The target is an acetyltransferase from Actinomycetota.

Target sequence: MTLSTDMTVTRSPDRRRYEAAVNGTTVAGFIDYQETSELVVLSHTDVDASFEGRGVGSALARAALDDVRDRGLKALVVCPFILGWLRRHREYRDVLFNAPPAKVTD

Starting nanobody binder, numbered sequentially rather than by an antibody scheme: QVQLQESGGGLVQAGGSLRLSCAASGRGYFPYEMGWYRQAPGKERELVATINTGIDANYADSVRGRFTIARDNAKNTVYLQMNSLNPEDTAVYYCNAGALNFRRLTPDSYWGQGTQVTVSS

Structure prediction before any mutation:
């Protein structure tokens, strides 16, 4: 039994956002971004109210940060949603601009 | 430019507490990380604590468990609660902010003037 709707996250350079599409056509949410040669600034996340509670925001955050990592860039996160998500997903901290301060000990 | 306004330093007896605060201001900037560094006489400036807008904090080992950093994002203000102070905590404490210029998308670092903390034995 499948519990998920077909959801795909893609980057739209023309709209400067990552988009989550459900069933290939319905945009359920997006992350706005701007970028330079070194940074991707993730500025705003919006999830359509009719898709709340279905993991759209998490899918967007994961896909955007994976893409930034795969492109060899760093993410500077302005959006509160993604920052909150990152507290629960510490494996993505290496993607953030200004990596955590060095610690003296392990 | 980002301006950092520090307050809360002073003289305290060993075992005592102090609370530092630092407010960041400046149109067109986003302070994505703020924190505190300190410099004792004859020593290099060292990290004390940092915190980002997601309330994720990091501490130097020498202060972990005694100091707490907190941040009010609405005010772009960072606080350092310093408990169980000892004479080795005596230093000038500097507020630091890493801030993004929204127009240029360029991050940079800004420093306060520093506030003296003196812990008497």
């Amino acid at each position: 039994m499948t519990l998920s709707t077909d959801m795909t996250v893609t980057r739209s350079p023309d709209r400067r956002r990552y988009e989550a599409a459900v069933n290939g056509t319905t945009v359920a949410g997006f992350i706005d971004y701007q970028e330079t040669s070194e940074l991707v600034v993730l500025s705003h996340t919006d999830v359509d109210a009719s898709f709340e509670g279905r993991g759209v925001g998490s899918a967007l955050a994961r896909a955007a940060l994976d893409d930034v990592r795969d492109r060899g860039l760093k993410a500077l996160v302005v959006c509160p949603f993604i920052l909150g998500w990152l507290r629960r997903h510490r494996e993505y901290r290496d993607v953030l601009f200004n990596a955590p301060p060095a610690k003296v000990t392990d | 430019q980002v301006q950092l306004q520090e307050s809360g330093g002073g003289l305290v007896q060993a075992g005592g507490s102090l609370r530092l605060s630092c407010a960041a201001s400046g149109r067109g900037y986003f302070p994505y990380e703020m924190g505190w560094y300190r410099q004792a006489p004859g020593k290099e400036r060292e990290l004390v604590a940092t915190i980002n807008t997601g309330i994720d904090a990091n501490y130097a080992d020498s202060v972990r468990g005694r100091f707490t950093i907190a941040r009010d994002n609405a005010k772009n203000t960072v606080y350092l609660q310093m408990n169980s102070l000892n004479p080795e905590d005596t230093a000038v404490y500097y507020c630091n902010a890493g801030a993004l210029n929204f127009r240029r998308l360029t991050p940079d670092s800004y420093w306060g003037q520093g506030t003296q903390v003196t812990v008497s034995s």

All structures and effects on binding here are computed predictions, plausible but not measured.

## Step 1: Position 54

Binder G54, in CDR2, only grazes target L83 and R87. Should you expect G54→L to leave binding intact, or change it?

Expect a change for the better. Leucine rests against target L83 and L86 and makes a backbone hydrogen bond to R90. It probably covers a hydrophobic patch of helix that glycine leaves open. This variant becomes the parent, the design on which further mutations are made.

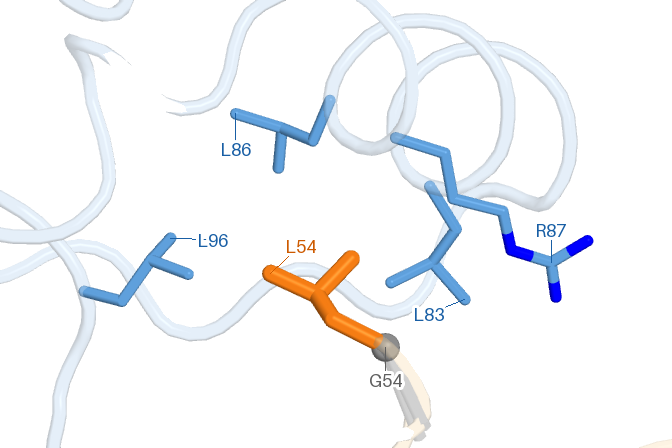
G54→L near target L83, L86 and R87, with the old binder overlaid on the new pose (old side chain gray, new orange, target residues blue). These views use one predicted model apiece and draw its polar contacts as dashes; a bond that most other predictions lack is treated as absent in the text.

## Step 2: Positions 102 and 105

In the binder's CDR3, F102 contacts target V78, and L105 contacts target Q34 and T36. Does predicted binding get worse or better with F102→L/L105→G?

Much worse, and the parent stays. L102 makes a backbone hydrogen bond to target Q34 but leaves V78, while G105 hardly reaches the target. Lost packing is the likely cost, at either site or both.

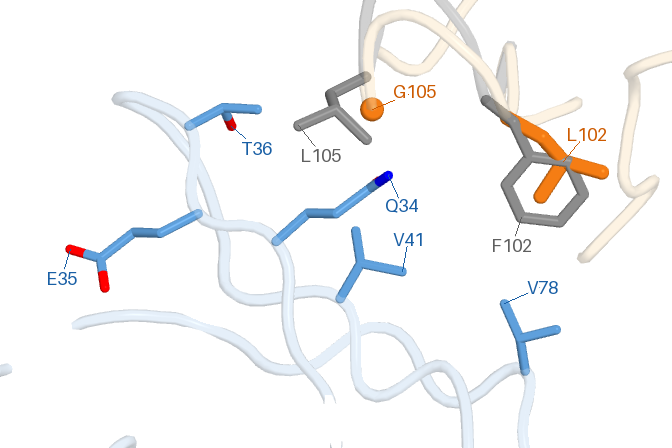
F102→L/L105→G with target Q34, T36, V41 and V78.

## Step 3: Position 33

Binder E33, in CDR1, has no stable contact with the target. Does E33→L raise predicted binding?

It does, and the mutation is kept. L33 meets target P100. Binder F30 and Y37 gain contacts with target V77 and P101, respectively, and binder N52 hydrogen-bonds to target N98, although binder T53 leaves target L83. A nonpolar side chain may suit this proline-rich loop better than an unpaired charge.

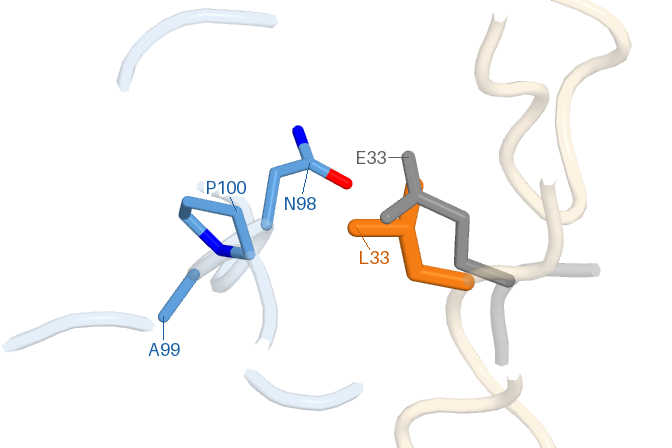
E33→L with target N98, A99 and P100.

## Step 4: Positions 55 and 56

Binder I55 brushes target R87, while binder D56 forms salt bridges with target R90 and R93. Should you expect I55→D/D56→S to change binding?

No, predicted binding is about the same, so the parent stays. D55 pairs with target R87, but S56 holds no lasting contact. The electrostatic gain and loss may cancel.

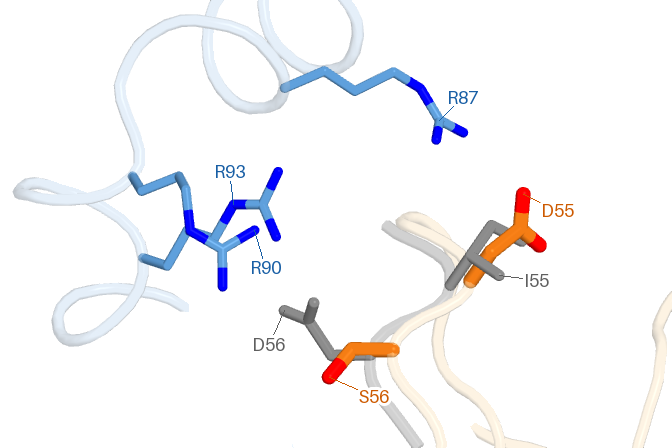
I55→D/D56→S with target R87, R90 and R93.

## Step 5: Positions 102 and 105

Binder F102 lies against target V78, and binder L105 against target Q34. Is binding predicted to be worse or better with F102→M/L105→Y?

Better, and both mutations carry forward. M102 keeps the contact with target V78, while Y105 spans target Q34 and V41. Tyrosine's longer reach across these strands may help, but its effect cannot be separated from methionine's.

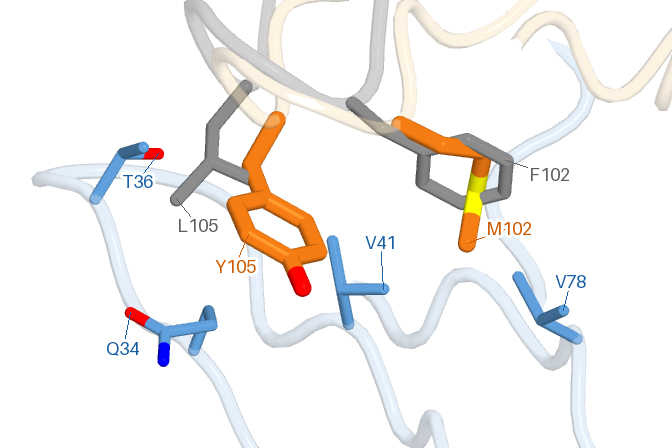
F102→M/L105→Y with target Q34, T36, V41 and V78.

## Step 6: Positions 54 and 56

Binder L54 sits among target L83, L86 and L96, with a backbone hydrogen bond to R90. Binder D56 pairs with target R90 and R93. Would you say L54→Y/D56→Y raises predicted binding?

It doesn't; it lowers it, and the parent stands. Y54 retains the three leucine contacts and hydrogen-bonds to target V77's backbone. Y56 bonds to target L86's backbone and lies against both arginines. These additions may not make up for the lost salt bridges or a poorer fit at 54.

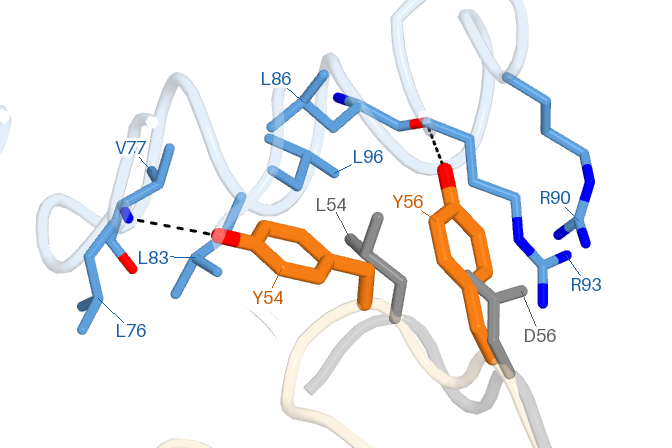
L54→Y/D56→Y with target V77, L83, L86, R90, R93 and L96.

## Step 7: Positions 53 and 105

Binder T53 has a backbone hydrogen bond to target R87, and binder Y105 covers target Q34 and V41. Will T53→V/Y105→L leave predicted binding intact, or change it?

Change it, for the worse, so neither is kept. V53 trades the hydrogen bond for packing against target L83, and L105 reaches only target Q34. Either lost contact could be responsible.

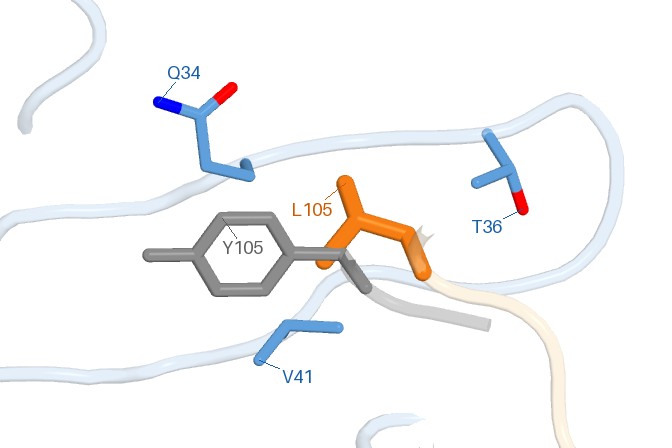
Y105→L with target Q34, T36 and V41.

## Step 8: Positions 30 and 105

Binder F30 lies along target L76, V77 and V78, while binder Y105 touches target Q34 and V41. Does F30→I/Y105→R make predicted binding worse or better?

Far worse, and the parent remains. I30 contacts target V41, L76 and V78, while R105 moves to target T36 and hydrogen-bonds to E35's backbone. Binder M102 loses target V78, and binder L100 shifts from target V41 to L39. Removing both rings may unsettle the hydrophobic packing here.

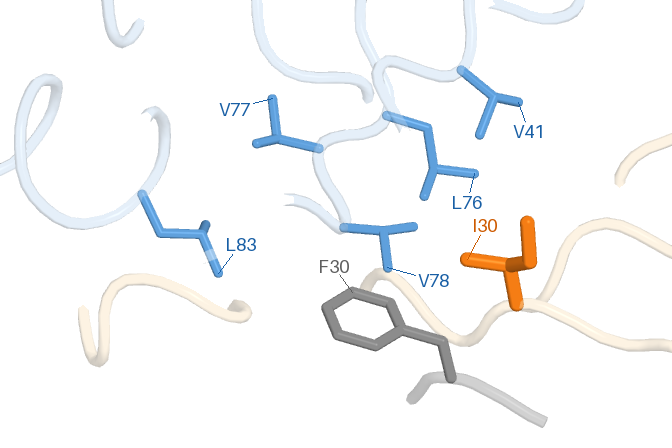
F30→I with target V41, L76, V77 and V78.

## Step 9: Positions 32 and 105

Binder Y32 rests on target L76 and F97, and binder Y105 on target Q34 and V41. Does Y32→W/Y105→G raise predicted binding?

It doesn't; it lowers it sharply, and both are dropped. W32 keeps the same partners, but G105 only skims target Q34 and T36, and binder M102 loses target V78. The missing side chain at 105 is a plausible cause, though tryptophan's bulk may contribute.

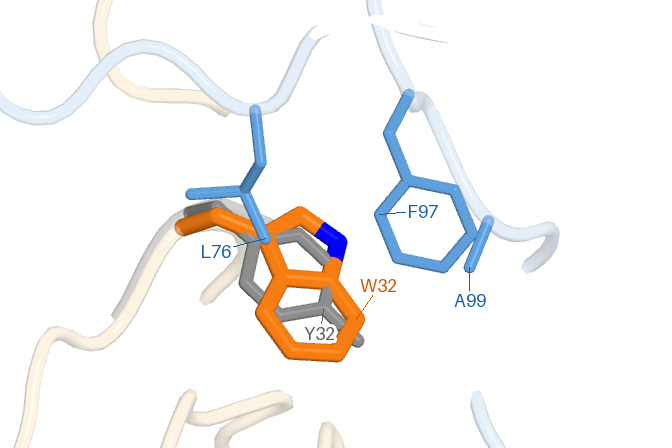
Y32→W with target L76, F97 and A99.

## Step 10: Positions 53 and 54

Binder T53 and L54 make backbone hydrogen bonds to target R87 and R90, respectively, and L54 nestles among target L83, L86 and L96. Should you expect T53→D/L54→F to leave binding intact?

No, expect a large drop, leaving the parent in place. F54 still meets the leucines, but D53 makes only glancing contacts and both hydrogen bonds disappear. A charge near hydrophobic residues, a rigid ring at 54, or both may disturb the fit.

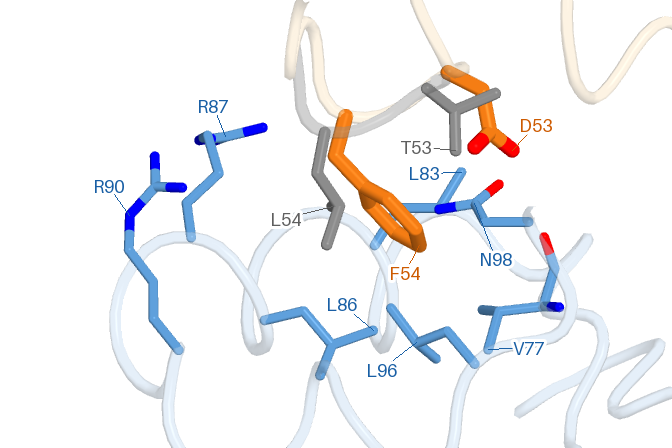
T53→D/L54→F with target L83, L86, R87, R90 and L96.

## Step 11: Positions 32 and 33

Binder Y32 contacts target L76 and F97, while binder L33 now lightly touches target N98, A99 and P100. Is predicted binding worse or better with Y32→F/L33→W?

Much worse, so neither carries forward. F32 adds target A99, but W33 gains no firm contact. Binder Y37 loses target V104, and binder N96 and S109 lose target P101. Tryptophan may be too bulky to let the target's tail settle, although it is not tested alone.

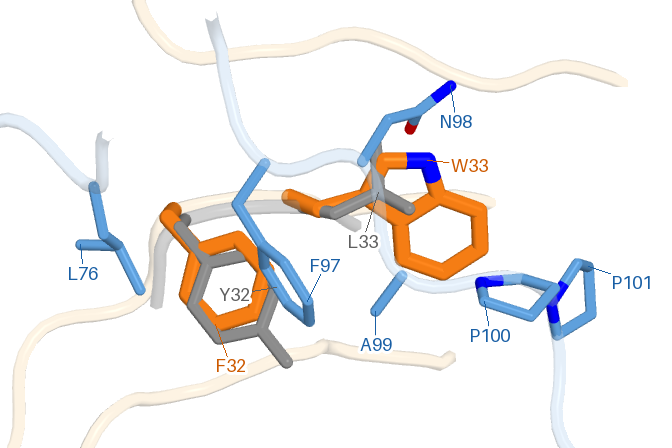
Y32→F/L33→W with target L76 and F97 through P101.

## Step 12: Positions 100 and 105

Binder L100 touches target V41 and L76, and binder Y105 touches target Q34 and V41. Can you say whether L100→D/Y105→R raises binding?

It doesn't; predicted binding falls steeply, and the parent stays. The variant cannot be placed reliably on the target, so there are no contacts to explain the result. In general, burying charges against a hydrophobic surface is costly.

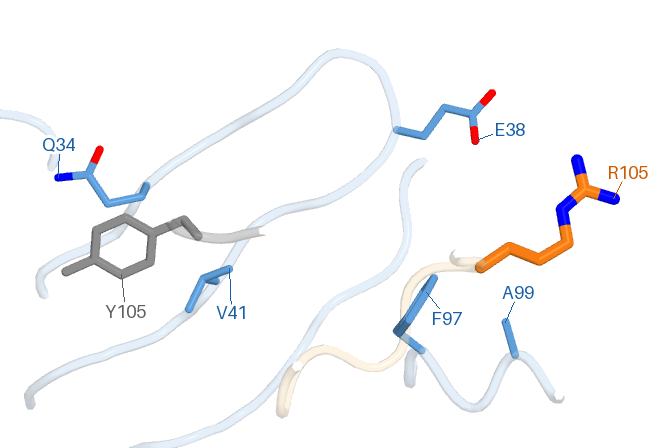
Y105→R, overlaid on the parent's pose, with target Q34, E38 and V41.

## Step 13: Positions 33 and 100

Binder L33 grazes target N98 through P100, and binder L100 sits against target V41 and L76. Will L33→N/L100→Y preserve predicted binding, or change it?

Change it, greatly for the worse, and the pair is set aside. Y100 adds target L39, but N33 finds no stable partner. Binder Y37 and N96 lose target P101, and binder N52 loses target N98. A looser hold on that loop may outweigh the added packing.

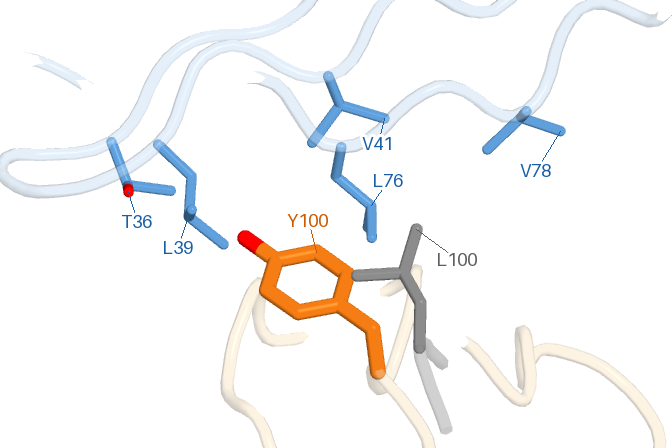
L100→Y with target L39, V41 and L76.

## Step 14: Position 98

Binder G98, in CDR3, makes no consistent target contact. Does predicted binding get worse or better with G98→E?

Worse, so the parent is unchanged. E98 reaches target P101, while binder S109 loses its contact there. The glutamate may pay for shedding water without gaining a charged partner.

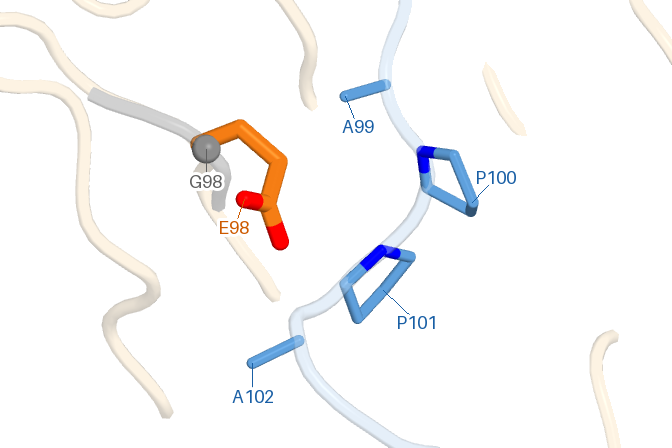
G98→E with target A99, P100, P101 and A102.

## Step 15: Positions 55 and 98

Neither I55 nor G98 of the parent steadily touches the target. Does I55→D/G98→E raise predicted binding?

It does, and this becomes the parent. D55 forms a salt bridge with target R87, and E98 lies against target P100 and P101. Since G98→E alone is unfavorable, the gain points to D55. Unlike in step 4, binder D56 remains, so two acids can engage the target's arginines.

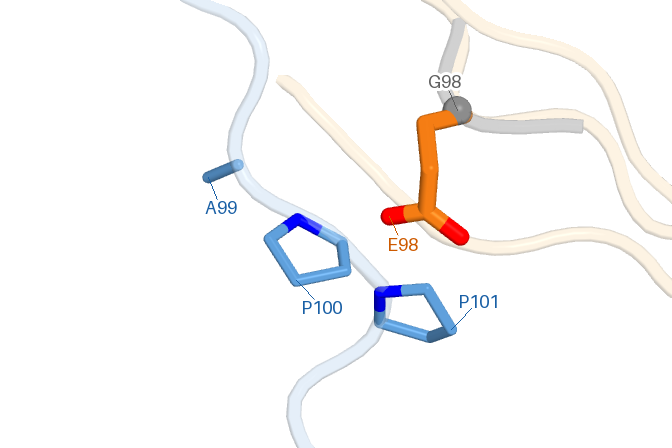
G98→E with target A99, P100 and P101.

## Step 16: Position 54

Binder L54 now contacts target L83, L86, R87, R93 and L96. Should you expect L54→G to leave binding intact, or change it?

Expect a large change for the worse, so leucine stays. Glycine keeps none of these contacts, and binder N52 and T53 lose their hydrogen bonds to the target. Leucine probably anchors the surrounding CDR2 loop.

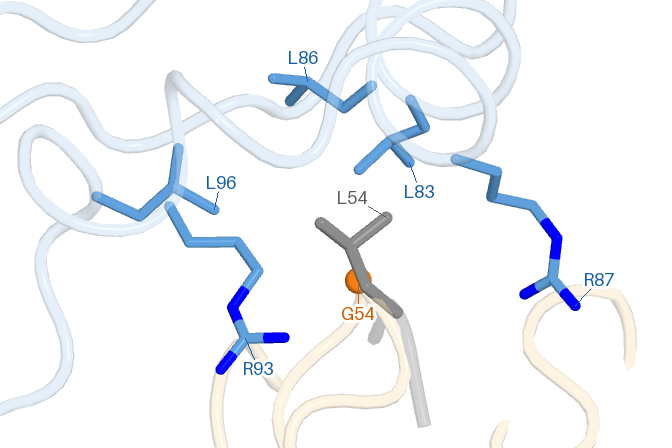
L54→G with target L83, L86, R87, R93 and L96.

## Step 17: Position 54

Binder L54 has the same three leucines and two arginines as its target partners. Is predicted binding worse or better with L54→W?

Far worse, and leucine is retained. W54 still touches target L83, L86 and L96, but the binder shifts, losing contacts with target V77, N98 and V104. The site seems to have too little room for so large a ring.

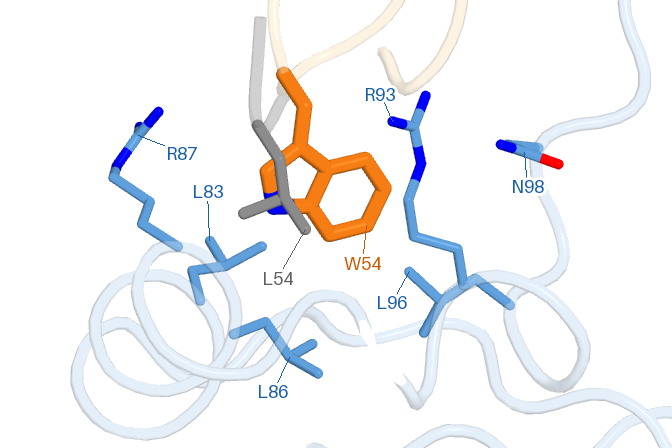
L54→W with target L83, L86, L96 and N98.

## Step 18: Positions 56 and 105

Binder D56 forms a salt bridge with target R93, and binder Y105 spans target Q34 and V41. Would you say D56→S/Y105→L raises predicted binding?

It doesn't; it lowers it, and the parent stands. S56 has no lasting partner, and L105 keeps target Q34 but exchanges V41 for T36. Losing the salt bridge, the aromatic packing or both probably explains the decline.

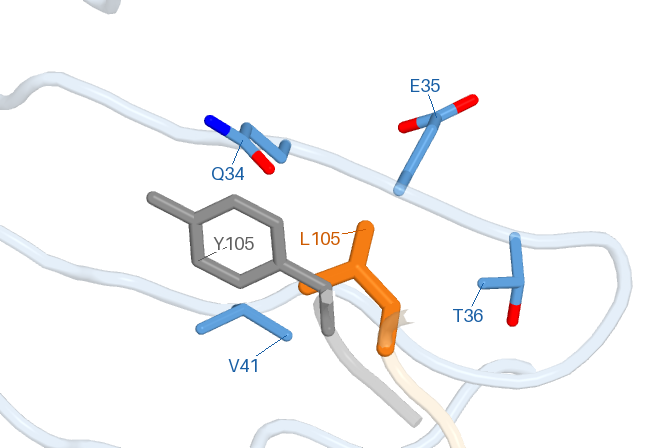
Y105→L with target Q34, T36 and V41.

## What the predictions favor

The best design comes from step 15. It carries E33→L/G54→L/I55→D/G98→E/F102→M/L105→Y and is predicted to bind far better than the start, with a confidently modelled interface.

Final sequence: QVQLQESGGGLVQAGGSLRLSCAASGRGYFPYLMGWYRQAPGKERELVATINTLDDANYADSVRGRFTIARDNAKNTVYLQMNSLNPEDTAVYYCNAEALNMRRYTPDSYWGQGTQVTVSS

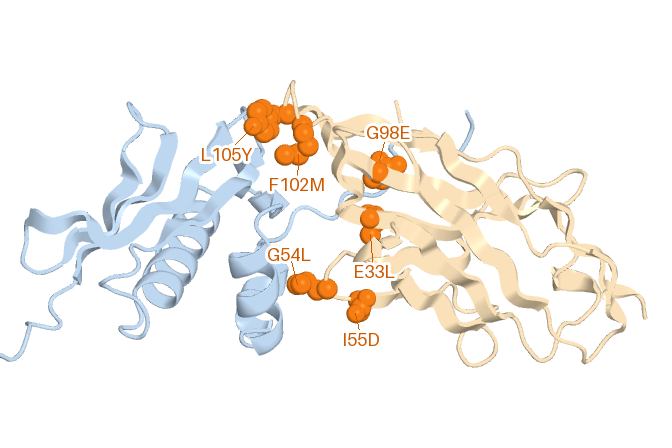
The final complex, with the target pale blue, the binder pale orange and side chains that differ from the start as orange spheres.

At the target's helical patch, the predictions favor a medium-sized hydrophobic residue, leucine, at binder position 54, followed by aspartates at 55 and 56 to meet target R87 and R93. Around target Q34, V41, L76, V78 and F97, they favor aromatic and nonpolar packing from binder F30, Y32, L100, M102 and Y105, although these positions are only tested in pairs. Along the target's tail, they prefer leucine to glutamate at binder 33, with framework residues Y37, R45 and W111 holding target P101, V104 and D106. Binder E98 is carried along without evidence that it helps.

The predictions argue most directly against glycine or tryptophan at binder 54. The paired mutations also suggest avoiding tryptophan or asparagine at 33, aspartate at 53 or 100, loss of the acid at 56, and glycine or arginine at 105.